Interviewer: The target is a Pseudomonadota protein with a putative pyridoxamine 5'-phosphate oxidase domain, possibly shown only in part: MAAAGFDAKALPLLVAGLPVLLLSADGRGRPHATYSWAVAAGPRRLRIAVDRGGRTSANWQRSGLAAVQVIGQGGLNLLIDGRARRLAPELACAPAMELWQLAVRSVLDQSWPGVATSALRYRWPAGQAAPMRRFERTLYRELLGAAGSG

The starting design is a 70-residue minibinder: MRLRRKDVEVLAYRLSREEVGGETLYTIELKYRNKKTGEVDVLRFKIYADDAGEARRILEFNLNMEFPED

Predicted structure:
């Protein structure tokens, strides 16, 4: 059963920000998936970093239809879909990435009762873990603040 | 279409810092030449980091995203 927004279990984890899988399809229906970061700006809004000039950006610009898969600790396994639009052509902390917003239409819980999952995450090389955690905090902050209160 | 690392010549690098709300903010400007066209451009980054070494490691990640290896 799909819901129209994030529930009380999911929302706090999504507001903290996490790596996610971005899902799209081209004009012929060919699927594309890529790893990135997202943070919830509310129970029905995600802010998402998307590689500039990549297939996700092209596919989402063409159709406006987007999906995001979230797999997190505690058995969190959600397919989130809705309409996406680009809010900025680049992020100050990472100019290679664009700022996108997804207006959530559907949240499908794909977890199985009693089945745990490992969270999606990046595993950084030795010596990069702390810098990359700092970068991720900056990224989530910019994703939430770049479009103002809108 | 990203410019590849082999087609980029780094011309200048400038790093400045300021304290913002108890955190250190590094503003990094990278001036580079596109070897295919000869055009010169500047990339700018806003990076929070504990020190310049951390800032440079974050910059390295961002440069690999901007100018991928082949």
């Amino acid at each position: 059963m799909a819901a129209a927004g994030f529930d009380a279990k999911a929302l706090p984890l999504l507001v903290a920000g996490l790596p996610v899988l971005l899902l799209s399809a081209d004009g012929r229906g060919r699927p594309h998936a890529t790893y990135s970061w997202a943070v919830a700006a509310g129970p029905r809004r995600l802010r998402i970093a998307v590689d500039r000039g990549g297939r996700t950006s092209a596919n989402w610009q063409r159709s406006g239809l987007a999906a995001v898969q979230v797999i997190g600790q505690g058995g969190l396994n959600l397919l989130i879909d809705g309409r996406a639009r680009r809010l900025a052509p680049e992020l100050a902390c990472a100019p290679a990435m664009e700022l996108w917003q997804l207006a959530v239409r559907s949240v499908l819980d794909q977890s199985w009762p009693g089945v745990a999952t490992s969270a999606l995450r990046y595993r950084w090389p030795a010596g990069q873990a702390a810098p990359m955690r700092r970068f991720e905090r900056t990224l989530y902050r910019e994703l939430l603040g770049a479009a103002g209160s809108g | 279409m990203r410019l590849r690392r082999k087609d980029v010549e780094v011309l200048a690098y400038r790093l400045s810092r300021e304290e913002v709300g108890g955190e250190t903010l590094y503003t990094i400007e990278l001036k580079y030449r596109n070897k295919k066209t000869g055009e010169v451009d500047v990339l700018r980054f806003k990076i929070y980091a504990d020190d310049a070494g951390e800032a440079r490691r974050i910059l390295e990640f961002n440069l690999n995203m901007e100018f991928p290896e082949d």

How does it sit?

Designer: Every structure here, and every call on whether binding rises, falls or holds, is computed rather than measured. The binder mainly uses its third strand and its helix. On the strand, K46 pairs backbones with target A92. On the helix, I58 rests against target P131, R134 and F135, while F61 nestles among target W37, W124, M132 and F135. Acidic side chains form salt bridges with target R52, R134 and R141.

Interviewer: Does I47V with D50Q improve binding?

Designer: No, predicted binding is much worse. Strand residue I47 starts without a lasting contact, while loop residue D50 has a salt bridge to target R134. The mutant cannot be placed reliably, leaving the cause uncertain. The starting design remains our reference, the best so far, on which each mutant is built.

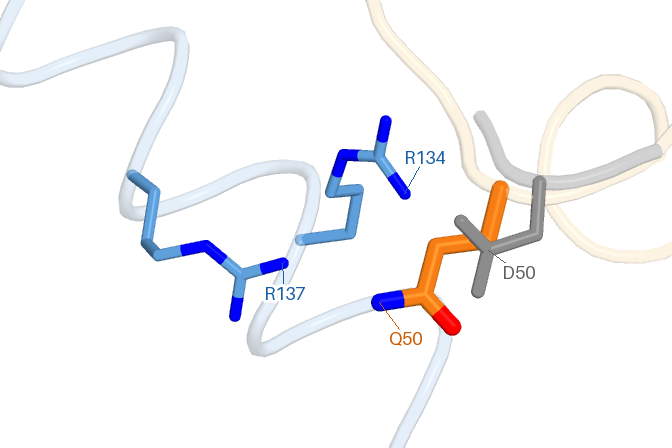
D50Q overlaid on the reference pose near target R134 and R137, with the old side chain gray, the new orange and target residues blue. Only one of the repeated predictions is pictured each time, with dashes for its possible hydrogen bonds; some don't hold up in repeat predictions, and the text doesn't count them.

Interviewer: What's your best estimate for I47V with A49V?

Designer: It weakens binding greatly, by this estimate. Loop residue A49 only grazes target R134 beforehand, and no dependable pose emerges afterward. Such sparse contacts don't explain the loss.

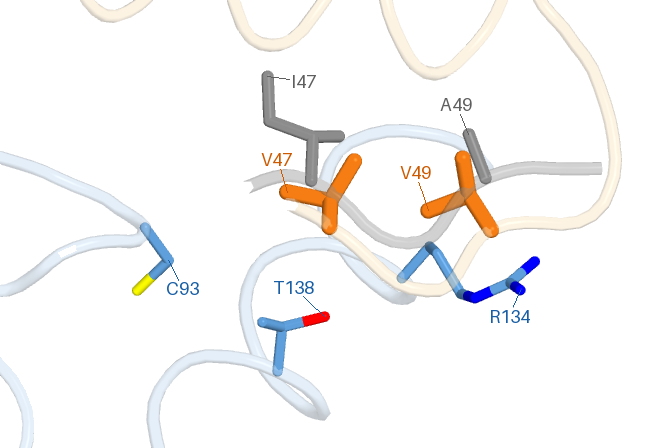
I47V and A49V overlaid on the reference pose near target C93, R134 and T138.

Interviewer: What's the likely effect of F45V with E66S?

Designer: Likely a gain, making this the reference. On the strand, F45 touches target P95, whereas valine meets both C93 and P95. On the helix, serine gives up E66's salt bridge to target R52 and hydrogen bond to A96. Elsewhere, binder R2 pairs with target D51 and binder L43 reaches target P95, though some packing on target A94 and A96 goes. The smaller valine may let the strand settle closer, but neither mutation is tested alone.

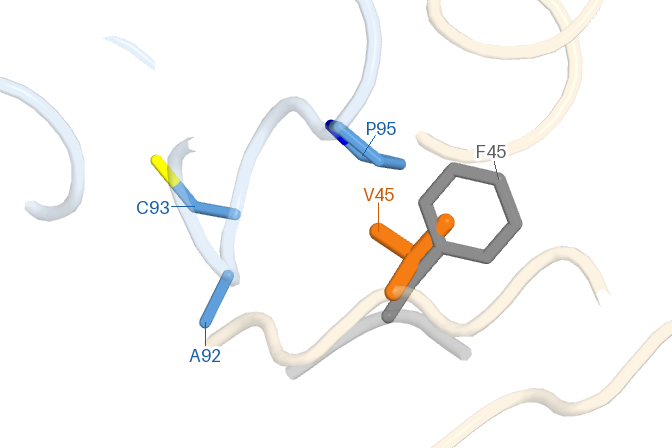
F45V beside target A92, C93 and P95.

Interviewer: Is I47L with N62Q neutral?

Designer: No, it's predicted to be detrimental. In this reference I47 leans on target C93, a contact leucine loses. On the helix, glutamine keeps N62's hydrogen bond to the target C93 backbone and adds contact with A94. Perhaps that cannot offset the lost strand packing.

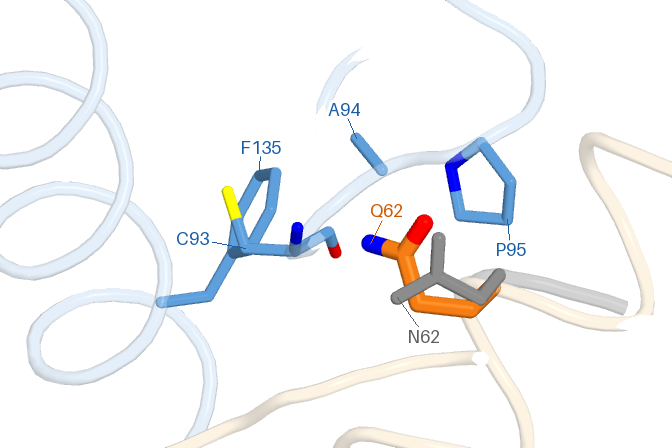
N62Q beside target C93, A94, P95 and F135.

Interviewer: Verdict on F61R with N62M?

Designer: Severely detrimental, as modelled, with no trustworthy pose. F61 sits against target W124, M132 and F135, a greasy patch that may need its aromatic ring. Methionine's side chain also cannot replace N62's hydrogen bond.

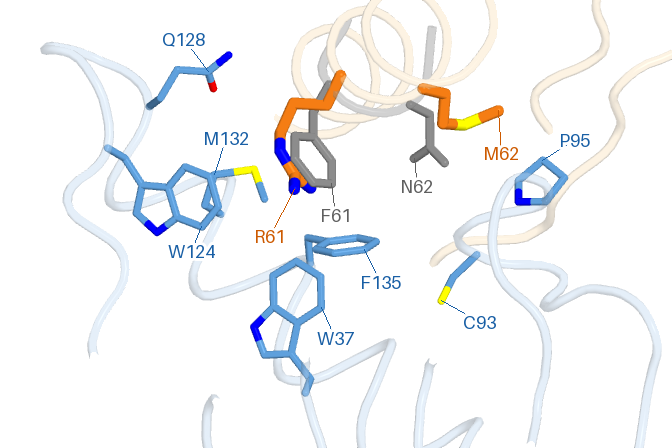
F61R and N62M overlaid on the reference pose near target C93, W124, M132 and F135.

Interviewer: Is the Y48I, S66V mutant a weaker or stronger partner?

Designer: Much weaker, the prediction suggests, and its placement is uncertain. Strand residue Y48 lies against target T138 and R141, while S66 merely brushes target P95 and A96. Losing tyrosine's broad face could matter, as could valine's poor fit in helices.

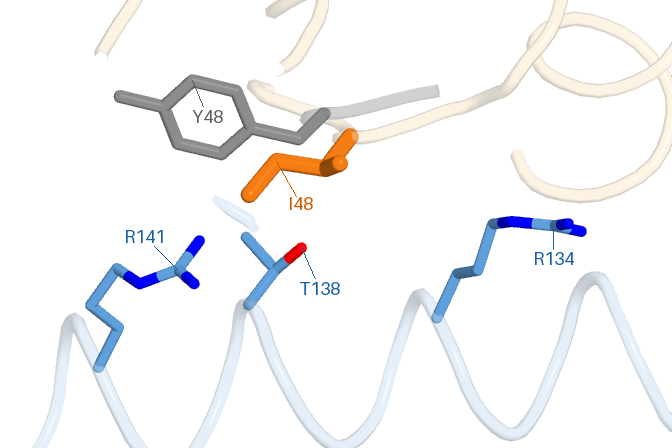
Y48I beside target R134, T138 and R141.

Interviewer: Does F61M with M65I improve binding?

Designer: No, computed binding falls sharply, without a convincing pose. Both helix positions stay hydrophobic, so shape may matter: methionine lacks F61's flat ring, and branched isoleucine may not reach target A94 and M97 as M65 does.

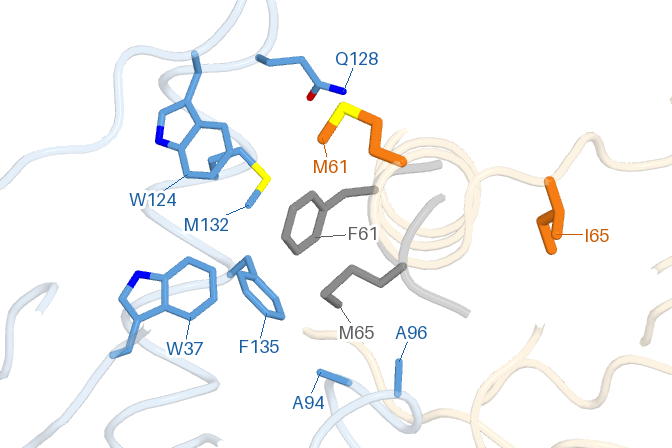
F61M and M65I overlaid on the reference pose near target A94, W124, M132 and F135.

Interviewer: Your estimate for L43A with F61L?

Designer: Much weaker, by this estimate, and the new contacts are unclear. Alanine probably forfeits strand residue L43's contact with target P95. Leucine again removes the ring at 61, though the accompanying mutation could share the blame.

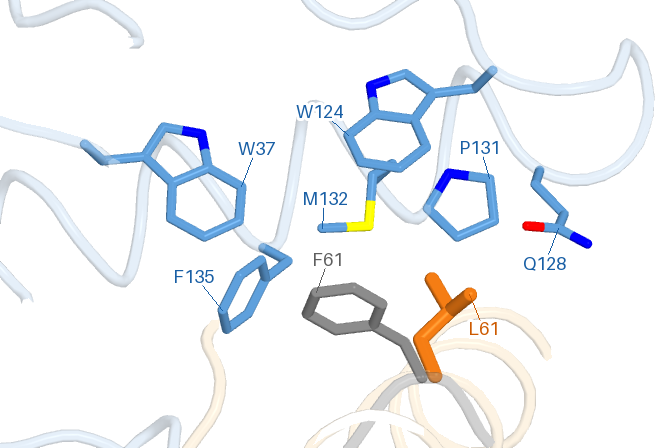
F61L beside target W37, W124, M132 and F135.

Interviewer: What's the likely effect of I47V with A49V on the current reference?

Designer: A predicted gain, so this becomes the reference. Position 47 shifts from target C93 to F135 and T138, and V49 now rests on target R134. Binder Y48 gains a backbone hydrogen bond to target T138, while binder D50 gains packing against target R134 and binder I58 loses it. The same pair fares badly in the starting design, so its benefit apparently depends on F45V, E66S or both.

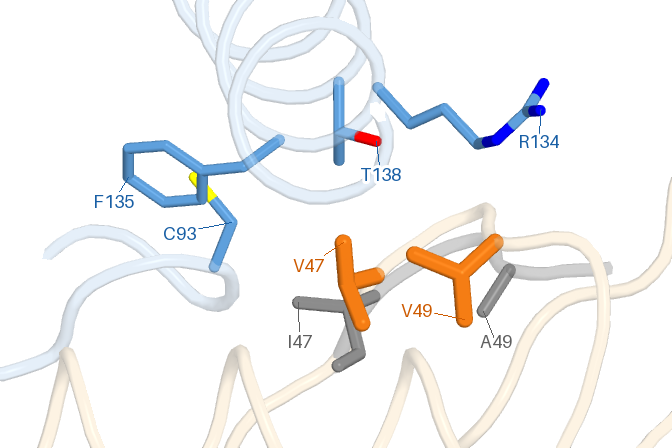
I47V and A49V beside target C93, R134, F135 and T138.

Interviewer: Is E23Y with V45A neutral?

Designer: No, it's predicted to be highly detrimental. Tyrosine removes the salt bridge from E23, on the second strand, to target R141. Alanine only skims target C93 and P95, where valine fits snugly, and binder V49 slips off target R134. Both lost charge and lost bulk may contribute.

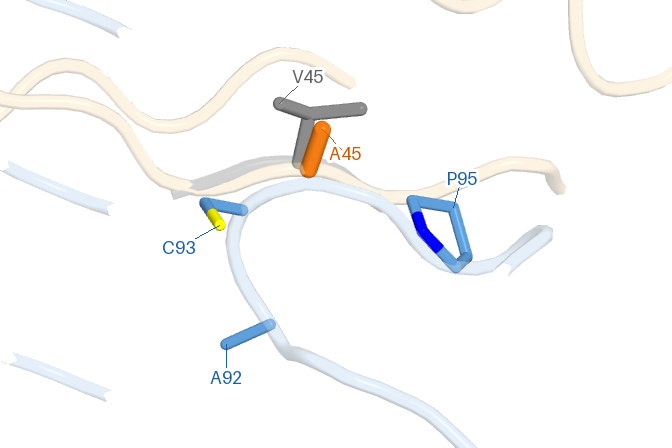
V45A beside target A92, C93 and P95.

Interviewer: Verdict on K46R with Y48P?

Designer: Very detrimental in the model, with no reliable placement. Both strand positions make backbone hydrogen bonds, K46 to target A92 and Y48 to target T138. Arginine could keep its bond, but proline lacks both a backbone NH and tyrosine's aromatic ring, and may distort the strand.

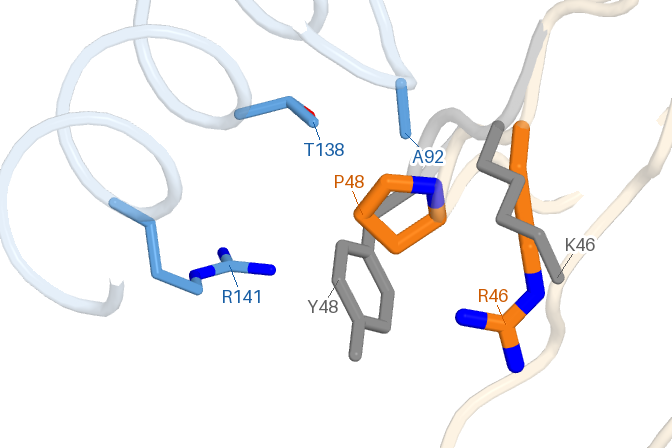
K46R and Y48P beside target A92, T138 and R141.

Interviewer: Is the R2S, Y48T mutant a weaker or stronger partner?

Designer: Far weaker, it appears from the prediction. Serine loses loop residue R2's salt bridge to target D51 and hydrogen bonds to the target backbone at R52 and A96. Threonine keeps the backbone bond to target T138 but loses the packing on T138 and R141, again suggesting that the ring matters.

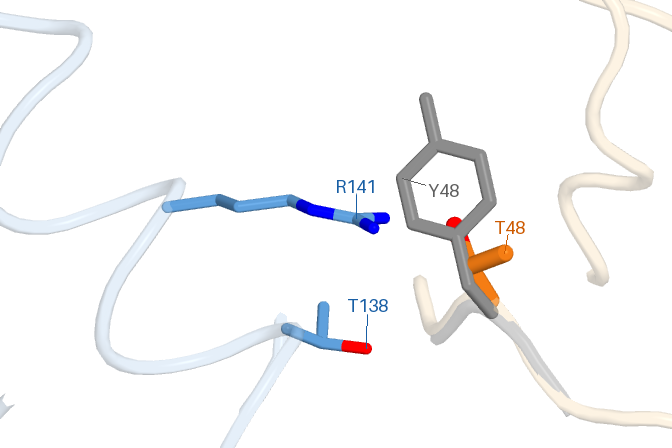
Y48T beside target T138 and R141.

Interviewer: Does R2Y with E54S improve binding?

Designer: No, modelled binding is far worse. Tyrosine keeps none of R2's contacts. On the helix, serine loses E54's salt bridge to target R134 and scarcely reaches P131. Binder Y48, V49 and D50 also lose packing, so the damage seems to spread.

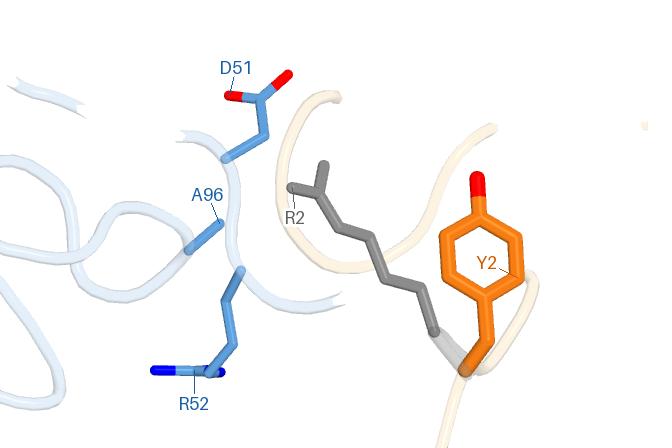
R2Y beside target D51, R52 and A96.

Interviewer: Your best estimate for D41S with D50T?

Designer: It strengthens binding, by this estimate, and becomes the reference. Strand position 41 has no lasting target contact either way. Threonine stays against target R134 but gives up D50's salt bridge, and binder V49 loses its packing there. The contacts don't account for this gain.

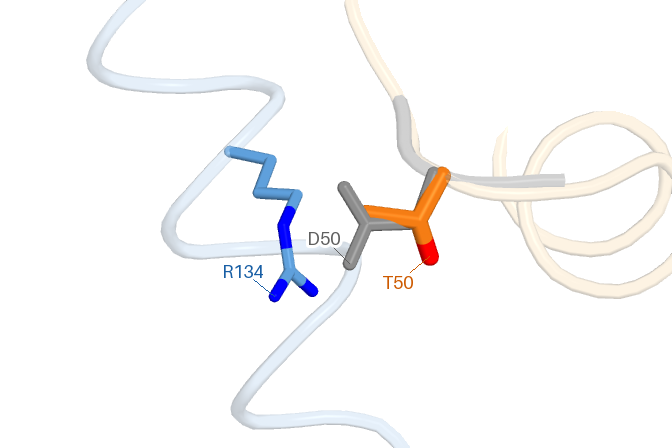
D50T beside target R134.

Interviewer: What's the likely effect of R57N with N62R?

Designer: A large predicted loss, with no settled pose. Helix residue R57 only grazes target G127, Q128 and P131 in the reference. N62 hydrogen-bonds to the target C93 backbone, where arginine may be too long.

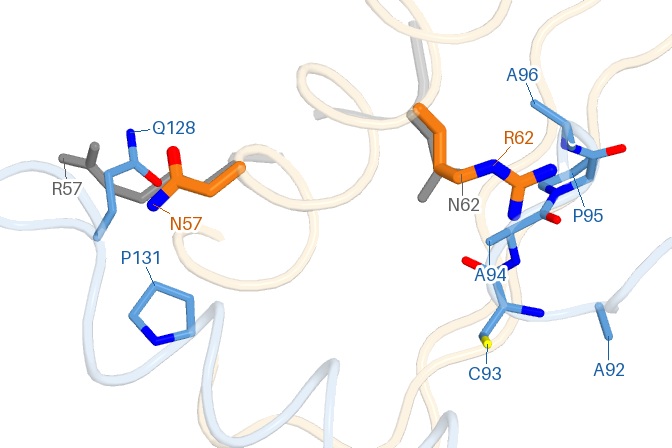
N62R and R57N overlaid on the reference pose near target C93, A94, Q128 and P131.

Interviewer: Is E23Q with V49I neutral?

Designer: No, it's computed to be strongly detrimental, and the pose is doubtful. Glutamine lacks the charge for E23's salt bridge to target R141. V49 lightly touches target P131 and R134, and isoleucine might crowd that loop.

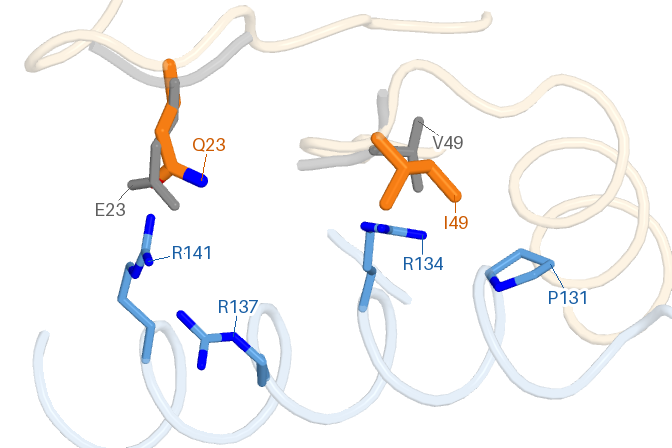
E23Q and V49I overlaid on the reference pose near target P131, R134 and R141.

Interviewer: Which design is best overall?

Designer: The one carrying D41S, F45V, I47V, A49V, D50T and E66S. It has a confidently modelled interface and is predicted to bind far better than the start: MRLRRKDVEVLAYRLSREEVGGETLYTIELKYRNKKTGEVSVLRVKVYVTDAGEARRILEFNLNMSFPED

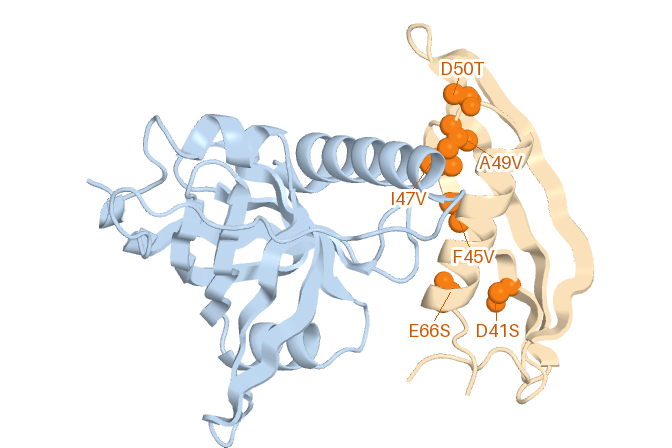
The final complex, with the target pale blue, the binder pale orange and side chains that differ from the start as orange spheres.

Interviewer: What does this target want from a binder?

Designer: The predictions favor a strand with backbone hydrogen bonds at 46 and 48, L43 and V45 against target P95, V47 against target F135 and T138, and tyrosine at 48. On the helix, they favor aromatic F61 against target W124, M132 and F135, flanked by hydrophobic I58 and M65, with compact, polar N62 bonding to the target backbone.

Around that core, they favor complementary charges: binder R2, E23 and E54 facing target D51, R141 and R134, respectively. The salt bridges from 50 and 66 appear dispensable.

They disfavor removing the rings at 48 and 61, putting proline in the strand, or shrinking 43 or 45 to alanine. Since the mutations all come in pairs, each preference is an inference, and one that can change with the surrounding sequence.